# Fitting an antibody to a Pasteurella STAS-like domain

How can an antibody cover greasy side chains while satisfying the charges and backbone groups beside them? This site on a STAS-like domain-containing protein from Pasteurella mixes helical leucines and isoleucines with lysines, acidic residues and a short strand.

Target sequence: METVKILEILGDSPMARSQAKTIAKILPHQGNIQVDFKDVQIVGQGFADQLFRVFKNEHPNVNLIPINMSEDVEFMVRHVGGI

Starting antibody Fv: VH: QVQLVQSGAEVKKPGSSVKVSCKASGGTFNYHIVGWVRQAPGQGLEWVGSVIAKADLTNYARKFQGRVTITADKSSNIAYMELTSLRFEDTAVYYCARVGAVTLKPDSEENYGAMYVWGQGTTVTVSS VL: QSALTQPPSASGSPGQSVTISCTGTYNDSVFRNYISWYQQHAGKVPKLMIFEVSKRASGVPDRFSGSKSGNTASLTVSGLQAEDEADYYCSSRLKKEPTYVFGGGTKLTVL

Predicted complex (target, then binder):
Amino acid sequence: METVKILEILGDSPMARSQAKTIAKILPHQGNIQVDFKDVQIVGQGFADQLFRVFKNEHPNVNLIPINMSEDVEFMVRHVGGI
Amino acid sequence: QVQLVQSGAEVKKPGSSVKVSCKASGGTFNYHIVGWVRQAPGQGLEWVGSVIAKADLTNYARKFQGRVTITADKSSNIAYMELTSLRFEDTAVYYCARVGAVTLKPDSEENYGAMYVWGQGTTVTVSS
Amino acid sequence: QSALTQPPSASGSPGQSVTISCTGTYNDSVFRNYISWYQQHAGKVPKLMIFEVSKRASGVPDRFSGSKSGNTASLTVSGLQAEDEADYYCSSRLKKEPTYVFGGGTKLTVL
Repeated sequence: METVKILEILGDSPMARSQAKTIAKILPHQGNIQVDFKDVQIVGQGFADQLFRVFKNEHPNVNLIPINMSEDVEFMVRHVGGI
Repeated sequence: QVQLVQSGAEVKKPGSSVKVSCKASGGTFNYHIVGWVRQAPGQGLEWVGSVIAKADLTNYARKFQGRVTITADKSSNIAYMELTSLRFEDTAVYYCARVGAVTLKPDSEENYGAMYVWGQGTTVTVSS
Repeated sequence: QSALTQPPSASGSPGQSVTISCTGTYNDSVFRNYISWYQQHAGKVPKLMIFEVSKRASGVPDRFSGSKSGNTASLTVSGLQAEDEADYYCSSRLKKEPTYVFGGGTKLTVL
């Protein structure tokens, strides 16, 4: 199972849809993928929506599994229906 | 096992440009952060910027924004750093370095936040 | 000017221990859990010694250790040997920007 490290790529506060599109360029288009939020403090609604709803709808064979979420990150991911 | 091999030394005039290459052998860097670090004579290490080839994502230190362009050729495993409007203070050794992978396969050790593999350096001299 | 400050020099005699500090100069500007340390002998390329504060890179002797307390990371070299004479740099990642920064470097002299 592959893991994508958000902190290393984007820092501790990814906000924009464009940042989620950057992550999408790295992601495989199928299979189970861990999205690692270790030490990420917060994410924007646009970022979370683009990654966990829009990208998932565009690639239905992908299952994104967020891990190591802070309370604030988990709230936003659940808010956009990602988990 | 991975080695980073850089292009040869360059002598440039002020106001010109230089483009340094960094080729990976024995591995790839498409899913890695490839960073550029410079060191002026008798000075410390200074971050210039980076690229993640697969994401087409670049980041430049504020000091170099507007003068530096970092690119990567995914098919050849070559990264490039171009610095324009050269000044005397740009005289330095320029290193490429591979930071850990931004994606990990199962059973991989996590490599985070460090420059694990360094190129041999490219000396750029700005002289009139 | 750097977000990370190191003493410009350190020294010790063979067999002694020396500690080199690396202190954040702007509150919360760098990640404290991702401090790395590099050794550079004169005329040579830098070599990763320590990453993630205290993890030794492959092939690095266990007499090199890293730690942190508050806003200060430390590299400790025990059992000093002549070959440890080099420049040592700490580095970390900025929190707000995906940019790395280096401390100013510490010249370690073995007496």

H: and L: mark the binder's heavy and light chains, and unprefixed residues belong to the target. Numbering runs sequentially along each chain. Each candidate makes one or more swaps in the template, the best design so far. All structures and swap effects are inferred by computation, not measured.

## H:Val102Pro

Problem: In CDR-H3, H:Val102 hydrogen-bonds backbone to backbone with Lys5 and touches Ile9 and Ile26. Is proline predicted to improve on the template?

Solution: No, a large step backward. No reliable pose emerges. Proline lacks an amide hydrogen and may disrupt this template's backbone pairing.

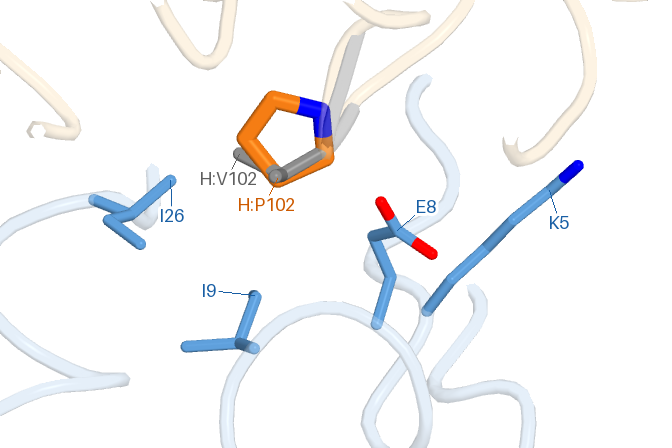
H:Val102Pro near Lys5, Glu8, Ile9 and Ile26, with the old side chain gray, the new orange and target residues blue. Dashes in these pictures mark polar contacts in a single prediction; some don't hold up in repeat predictions, and the text doesn't count them.

## H:Gly113Tyr

Problem: The backbone of H:Gly113, in CDR-H3, hydrogen-bonds to Glu8. Could tyrosine tighten the hold?

Solution: No, the predicted hold is looser. Tyrosine rests against Glu8, but the bond disappears and H:Tyr112 leaves Glu8, suggesting crowding.

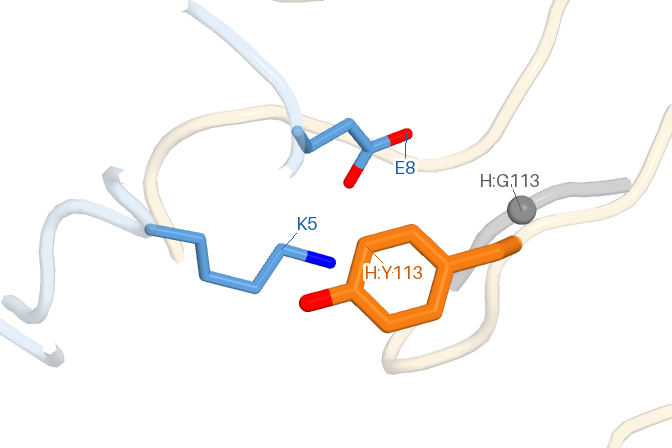
H:Gly113Tyr with Lys5 and Glu8.

## H:Ala55Ile, H:Asp56His and H:Gly113Ala

Problem: In CDR-H2, H:Ala55 touches Ile26 and H:Asp56 grazes Lys25, while H:Gly113 bonds to Glu8. Is swapping all three neutral?

Solution: No, it is predicted to be very detrimental. Without a dependable pose or separate tests, no single swap can be blamed.

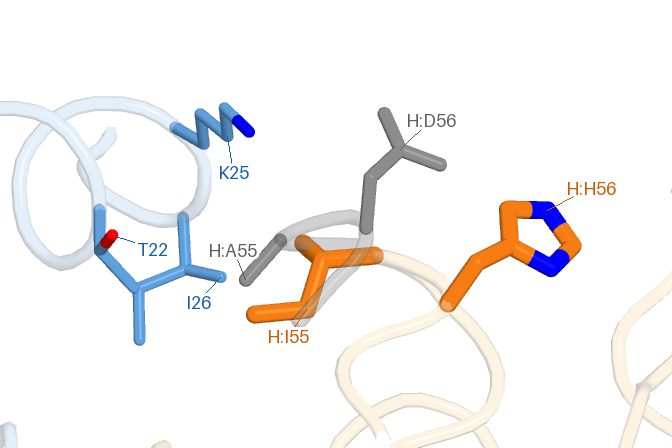
H:Ala55Ile and H:Asp56His with Thr22, Lys25 and Ile26.

## H:Lys54Tyr

Problem: H:Lys54 in CDR-H2 lies against helical Ile26. How does tyrosine affect binding?

Solution: Very negatively, by prediction. Tyrosine keeps Ile26 and adds Lys25, while L:Arg93 loses its bond to Glu8's backbone. These changes hardly explain so large a drop.

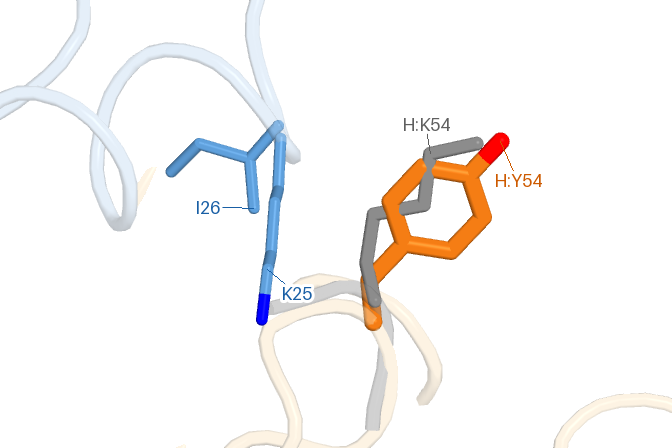
H:Lys54Tyr with Lys25 and Ile26.

## H:Asp56Phe

Problem: H:Asp56, which only brushes Lys25, becomes phenylalanine. Gain, loss or wash?

Solution: A predicted loss. The ring finds no lasting partner, although H:Lys105 gains a salt bridge to Glu2. An acid probably suits the nearby Lys25 better.

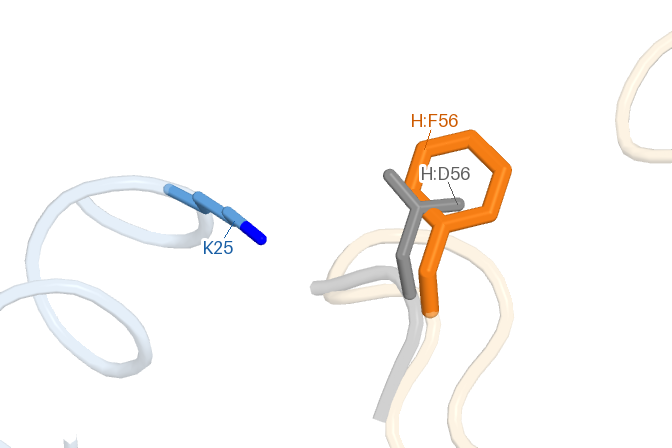
H:Asp56Phe with Lys25.

## H:Lys105Ile

Problem: H:Lys105 in CDR-H3 skims Met1 and Glu2. Is isoleucine a predicted improvement?

Solution: No, roughly equal. Isoleucine makes no stable contact. Packing gained elsewhere on Glu2, Thr3 and Ile9 may offset contacts that H:Tyr112 and H:Gly113 lose.

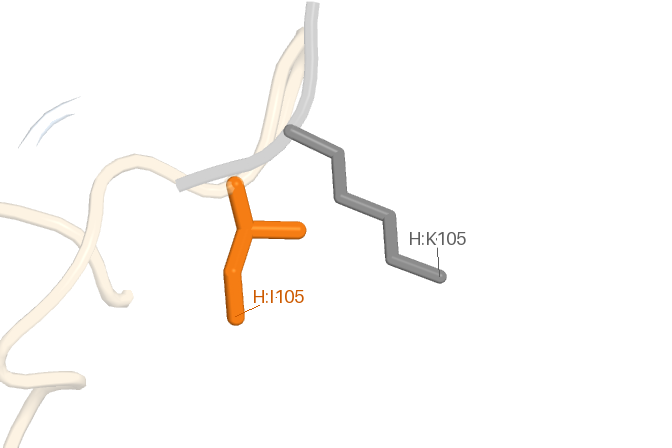
H:Lys105Ile, with the old binder overlaid on the new pose.

## H:Gly100Arg, H:Ala101Leu and L:Pro98Ile

Problem: In CDR-H3, H:Gly100 has no regular partner and H:Ala101's backbone bonds to Lys5. L:Pro98 in CDR-L3 grazes Ile9. Could these swaps tighten the hold?

Solution: No, the modelled hold loosens. Leucine and isoleucine both meet Ile9, and arginine brushes Glu8. Backbone pairing moves from H:Val102 with Lys5 to H:Thr103 with Thr3, a possibly costly shift that cannot be pinned on one swap.

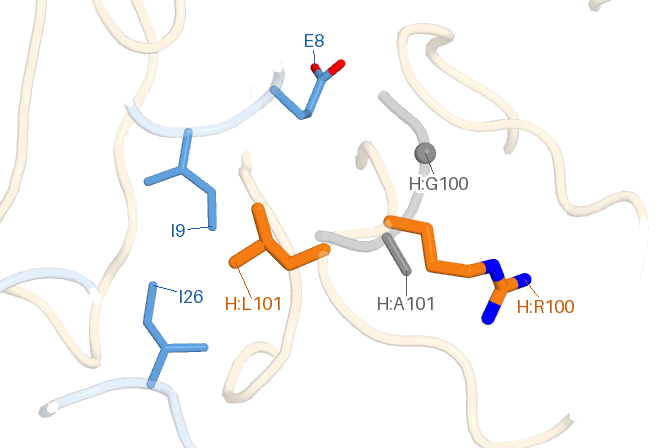
H:Ala101Leu and H:Gly100Arg with Glu8, Ile9 and Ile26.

## H:Leu57Ile

Problem: H:Leu57 in CDR-H2 rests on helical Thr22. Is its isomer a neutral change?

Solution: No, it is computed to be highly detrimental. Isoleucine reaches Thr22 and Ile26, but H:Tyr31 and H:Ala55 both lose Ile26. Branching next to the backbone may displace them.

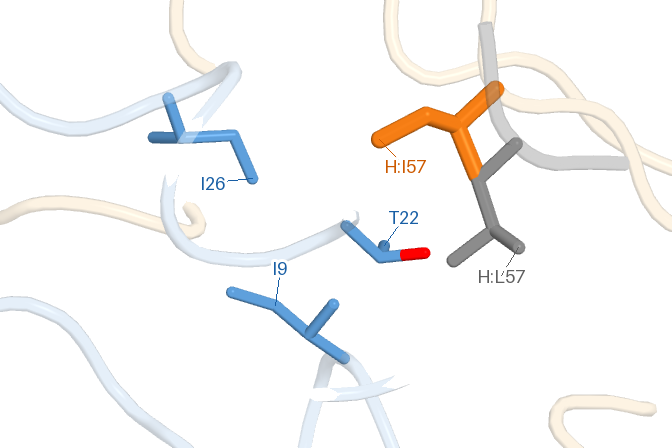
H:Leu57Ile with Ile9, Thr22 and Ile26.

## H:Thr103Val

Problem: H:Thr103 in CDR-H3 sits against the strand residue Val4. What is valine's impact?

Solution: Positive, by prediction, and this becomes the template. Valine touches Glu2, and H:Lys105 forms a salt bridge there. That bridge also appears in losing candidates, so trading a hydroxyl for a more easily buried methyl may matter more.

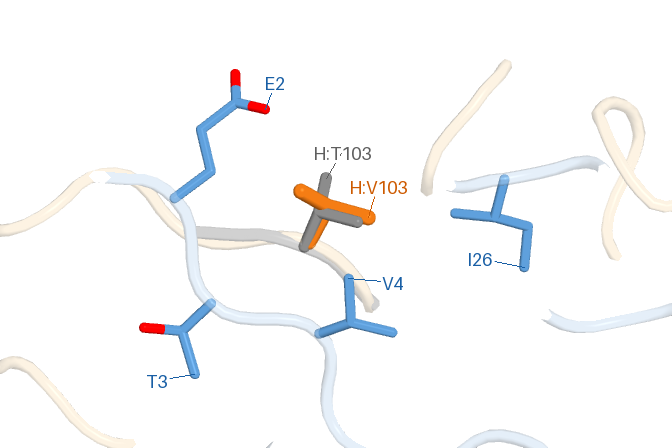
H:Thr103Val with Glu2, Thr3, Val4 and Ile26.

## H:Tyr31Lys

Problem: H:Tyr31 in CDR-H1 leans on Ile26. With lysine, is it gain, loss or wash?

Solution: A large predicted loss. Lysine finds no steady partner, and CDR-H3 moves onto Ile26 and Pro28, giving up H:Val102's contacts with Lys5 and Ile9. A flexible, charged chain probably covers Ile26 less well than a ring.

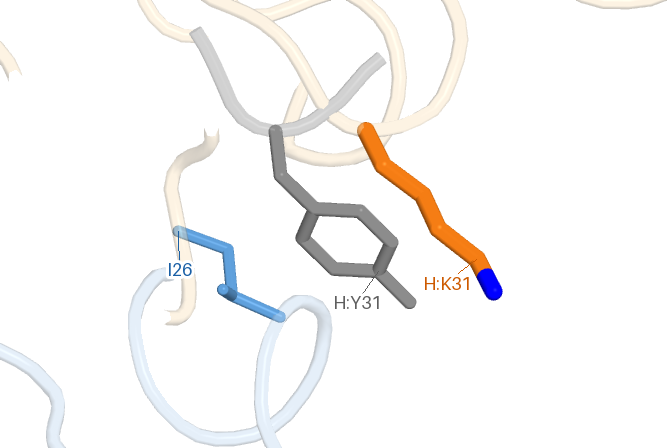
H:Tyr31Lys with Ile26.

## H:Ser108Asn

Problem: H:Ser108 in CDR-H3 has no consistent target contact. Is asparagine expected to improve binding?

Solution: No, roughly equal. Asparagine is also unengaged, presumably facing solvent.

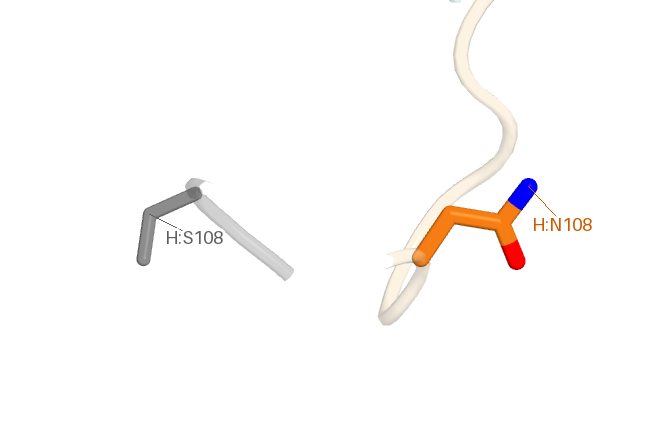
H:Ser108Asn, with the old binder overlaid on the new pose.

## L:Arg93Trp

Problem: L:Arg93 in CDR-L3 bonds to the backbones of Leu7 and Glu8 and pairs with Glu8's charge. Could tryptophan grip more tightly?

Solution: No, the predicted hold stays similar. The ring lies against both residues, and H:Asn111 gains a backbone bond to Lys5, perhaps compensating for the lost polar contacts.

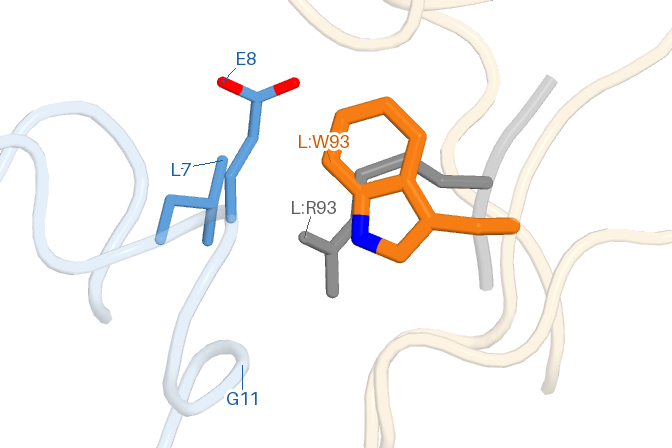
L:Arg93Trp with Leu7, Glu8 and Gly11.

## H:Val102Pro beside H:Val103

Problem: H:Val102 now touches Glu8 and Ile9 and still pairs with Lys5's backbone. Is proline neutral here?

Solution: No, it is predicted to be beneficial, and joins the template. Proline has no lasting contact, and H:Leu104 releases Thr3 and Lys5. However, H:Val103 and H:Leu57 reach Ile9, and H:Asp56 forms a salt bridge with Lys25. Only position 103 differs from the earlier attempt, so proline may impose a loop shape that pays off when its neighbour is hydrophobic.

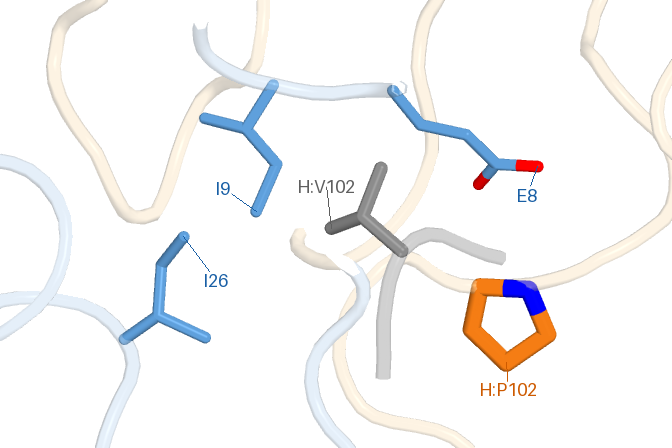
H:Val102Pro with Glu8, Ile9 and Ile26.

## H:Leu57Tyr

Problem: H:Leu57 now spans Ile9 and Thr22. What is tyrosine's impact?

Solution: Negligible, by prediction. Tyrosine keeps both and adds Leu10, perhaps balancing the loss of H:Asp56's salt bridge. Like leucine, it is unbranched at the beta carbon.

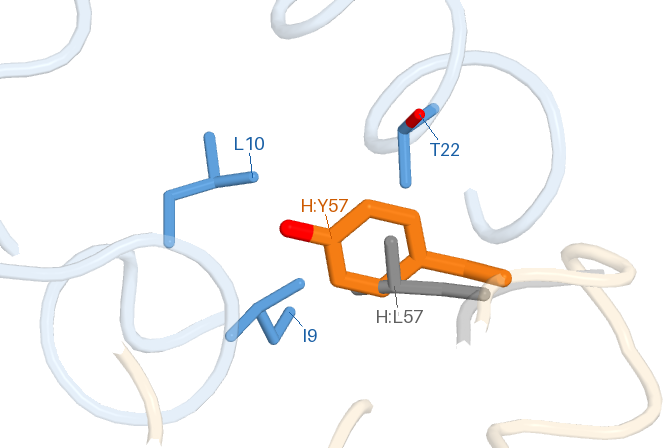
H:Leu57Tyr with Ile9, Leu10 and Thr22.

## L:Arg93His

Problem: L:Arg93 now touches Leu7 and bonds to its backbone. Is histidine a gain, loss or wash?

Solution: A computed wash. Histidine scarcely reaches Leu7, while L:Pro98 picks up Leu10. The position appears tolerant.

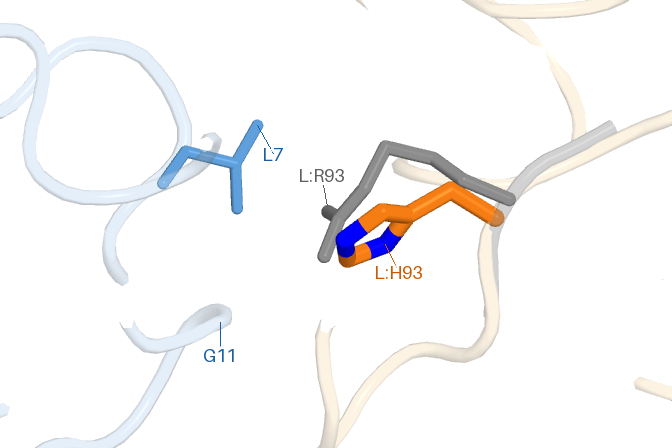
L:Arg93His with Leu7 and Gly11.

## H:Asp107Glu, H:Ser108Asn and H:Ala114Glu

Problem: In CDR-H3, H:Asp107 grazes Met1, Thr3 and Gln34, while H:Ser108 and H:Ala114 lack stable contacts. Is this candidate a predicted improvement?

Solution: Yes, and all three swaps are kept. H:Glu107 bonds to Met1's backbone, the other two remain unengaged, and L:Arg93 loses its bond to Leu7. Longer reach at 107 may help, but that swap is never tested alone.

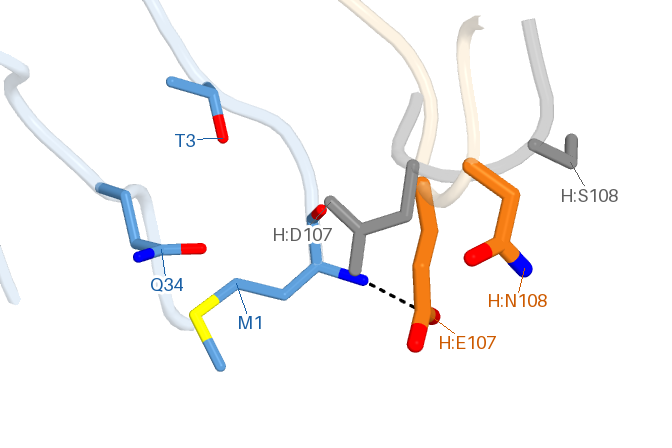
H:Asp107Glu and H:Ser108Asn with Met1, Thr3 and Gln34.

## What this target wants

The best design carries H:Val102Pro, H:Thr103Val, H:Asp107Glu, H:Ser108Asn and H:Ala114Glu. It is predicted to bind far better than the start, with a confidently modelled interface.

Its sequence: VH: QVQLVQSGAEVKKPGSSVKVSCKASGGTFNYHIVGWVRQAPGQGLEWVGSVIAKADLTNYARKFQGRVTITADKSSNIAYMELTSLRFEDTAVYYCARVGAPVLKPENEENYGEMYVWGQGTTVTVSS VL: QSALTQPPSASGSPGQSVTISCTGTYNDSVFRNYISWYQQHAGKVPKLMIFEVSKRASGVPDRFSGSKSGNTASLTVSGLQAEDEADYYCSSRLKKEPTYVFGGGTKLTVL

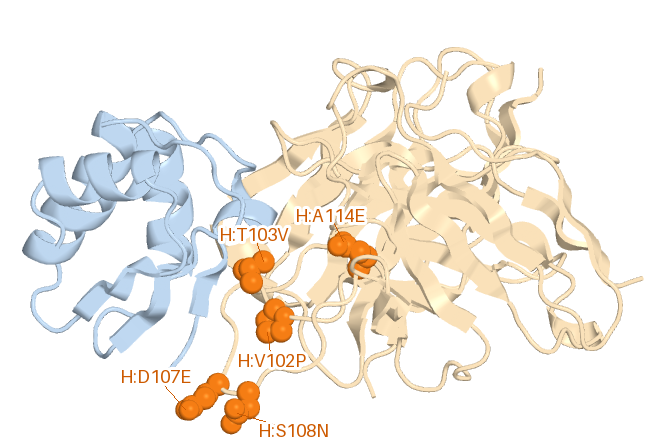
The final complex, with the target pale blue, the binder pale orange and changed side chains as orange spheres.

The predictions favor nonpolar cover for Ile9 and Ile26. Aromatic H:Tyr31, H:Lys54 and small H:Ala55 surround Ile26. H:Ile52, H:Leu57 and L:Pro98 meet Ile9, and H:Val103, following H:Pro102, spans both.

Around this core they favor polar partners. H:Lys105 pairs with Thr3's backbone and Glu8's charge, acidic H:Asp56 faces Lys25, and H:Glu107 reaches Met1. Aromatic L:Phe31 and L:Tyr34 cover Leu7, the tyrosine also bonds to Asp39, and L:Lys95 pairs with Asp12's backbone.

The swaps tried at L:Arg93 and H:Ser108 are tolerated. The predictions disfavor lysine at H:31, aromatic replacements at H:54, H:56 and H:113, isoleucine at H:57, and proline at H:102 while H:103 remains threonine.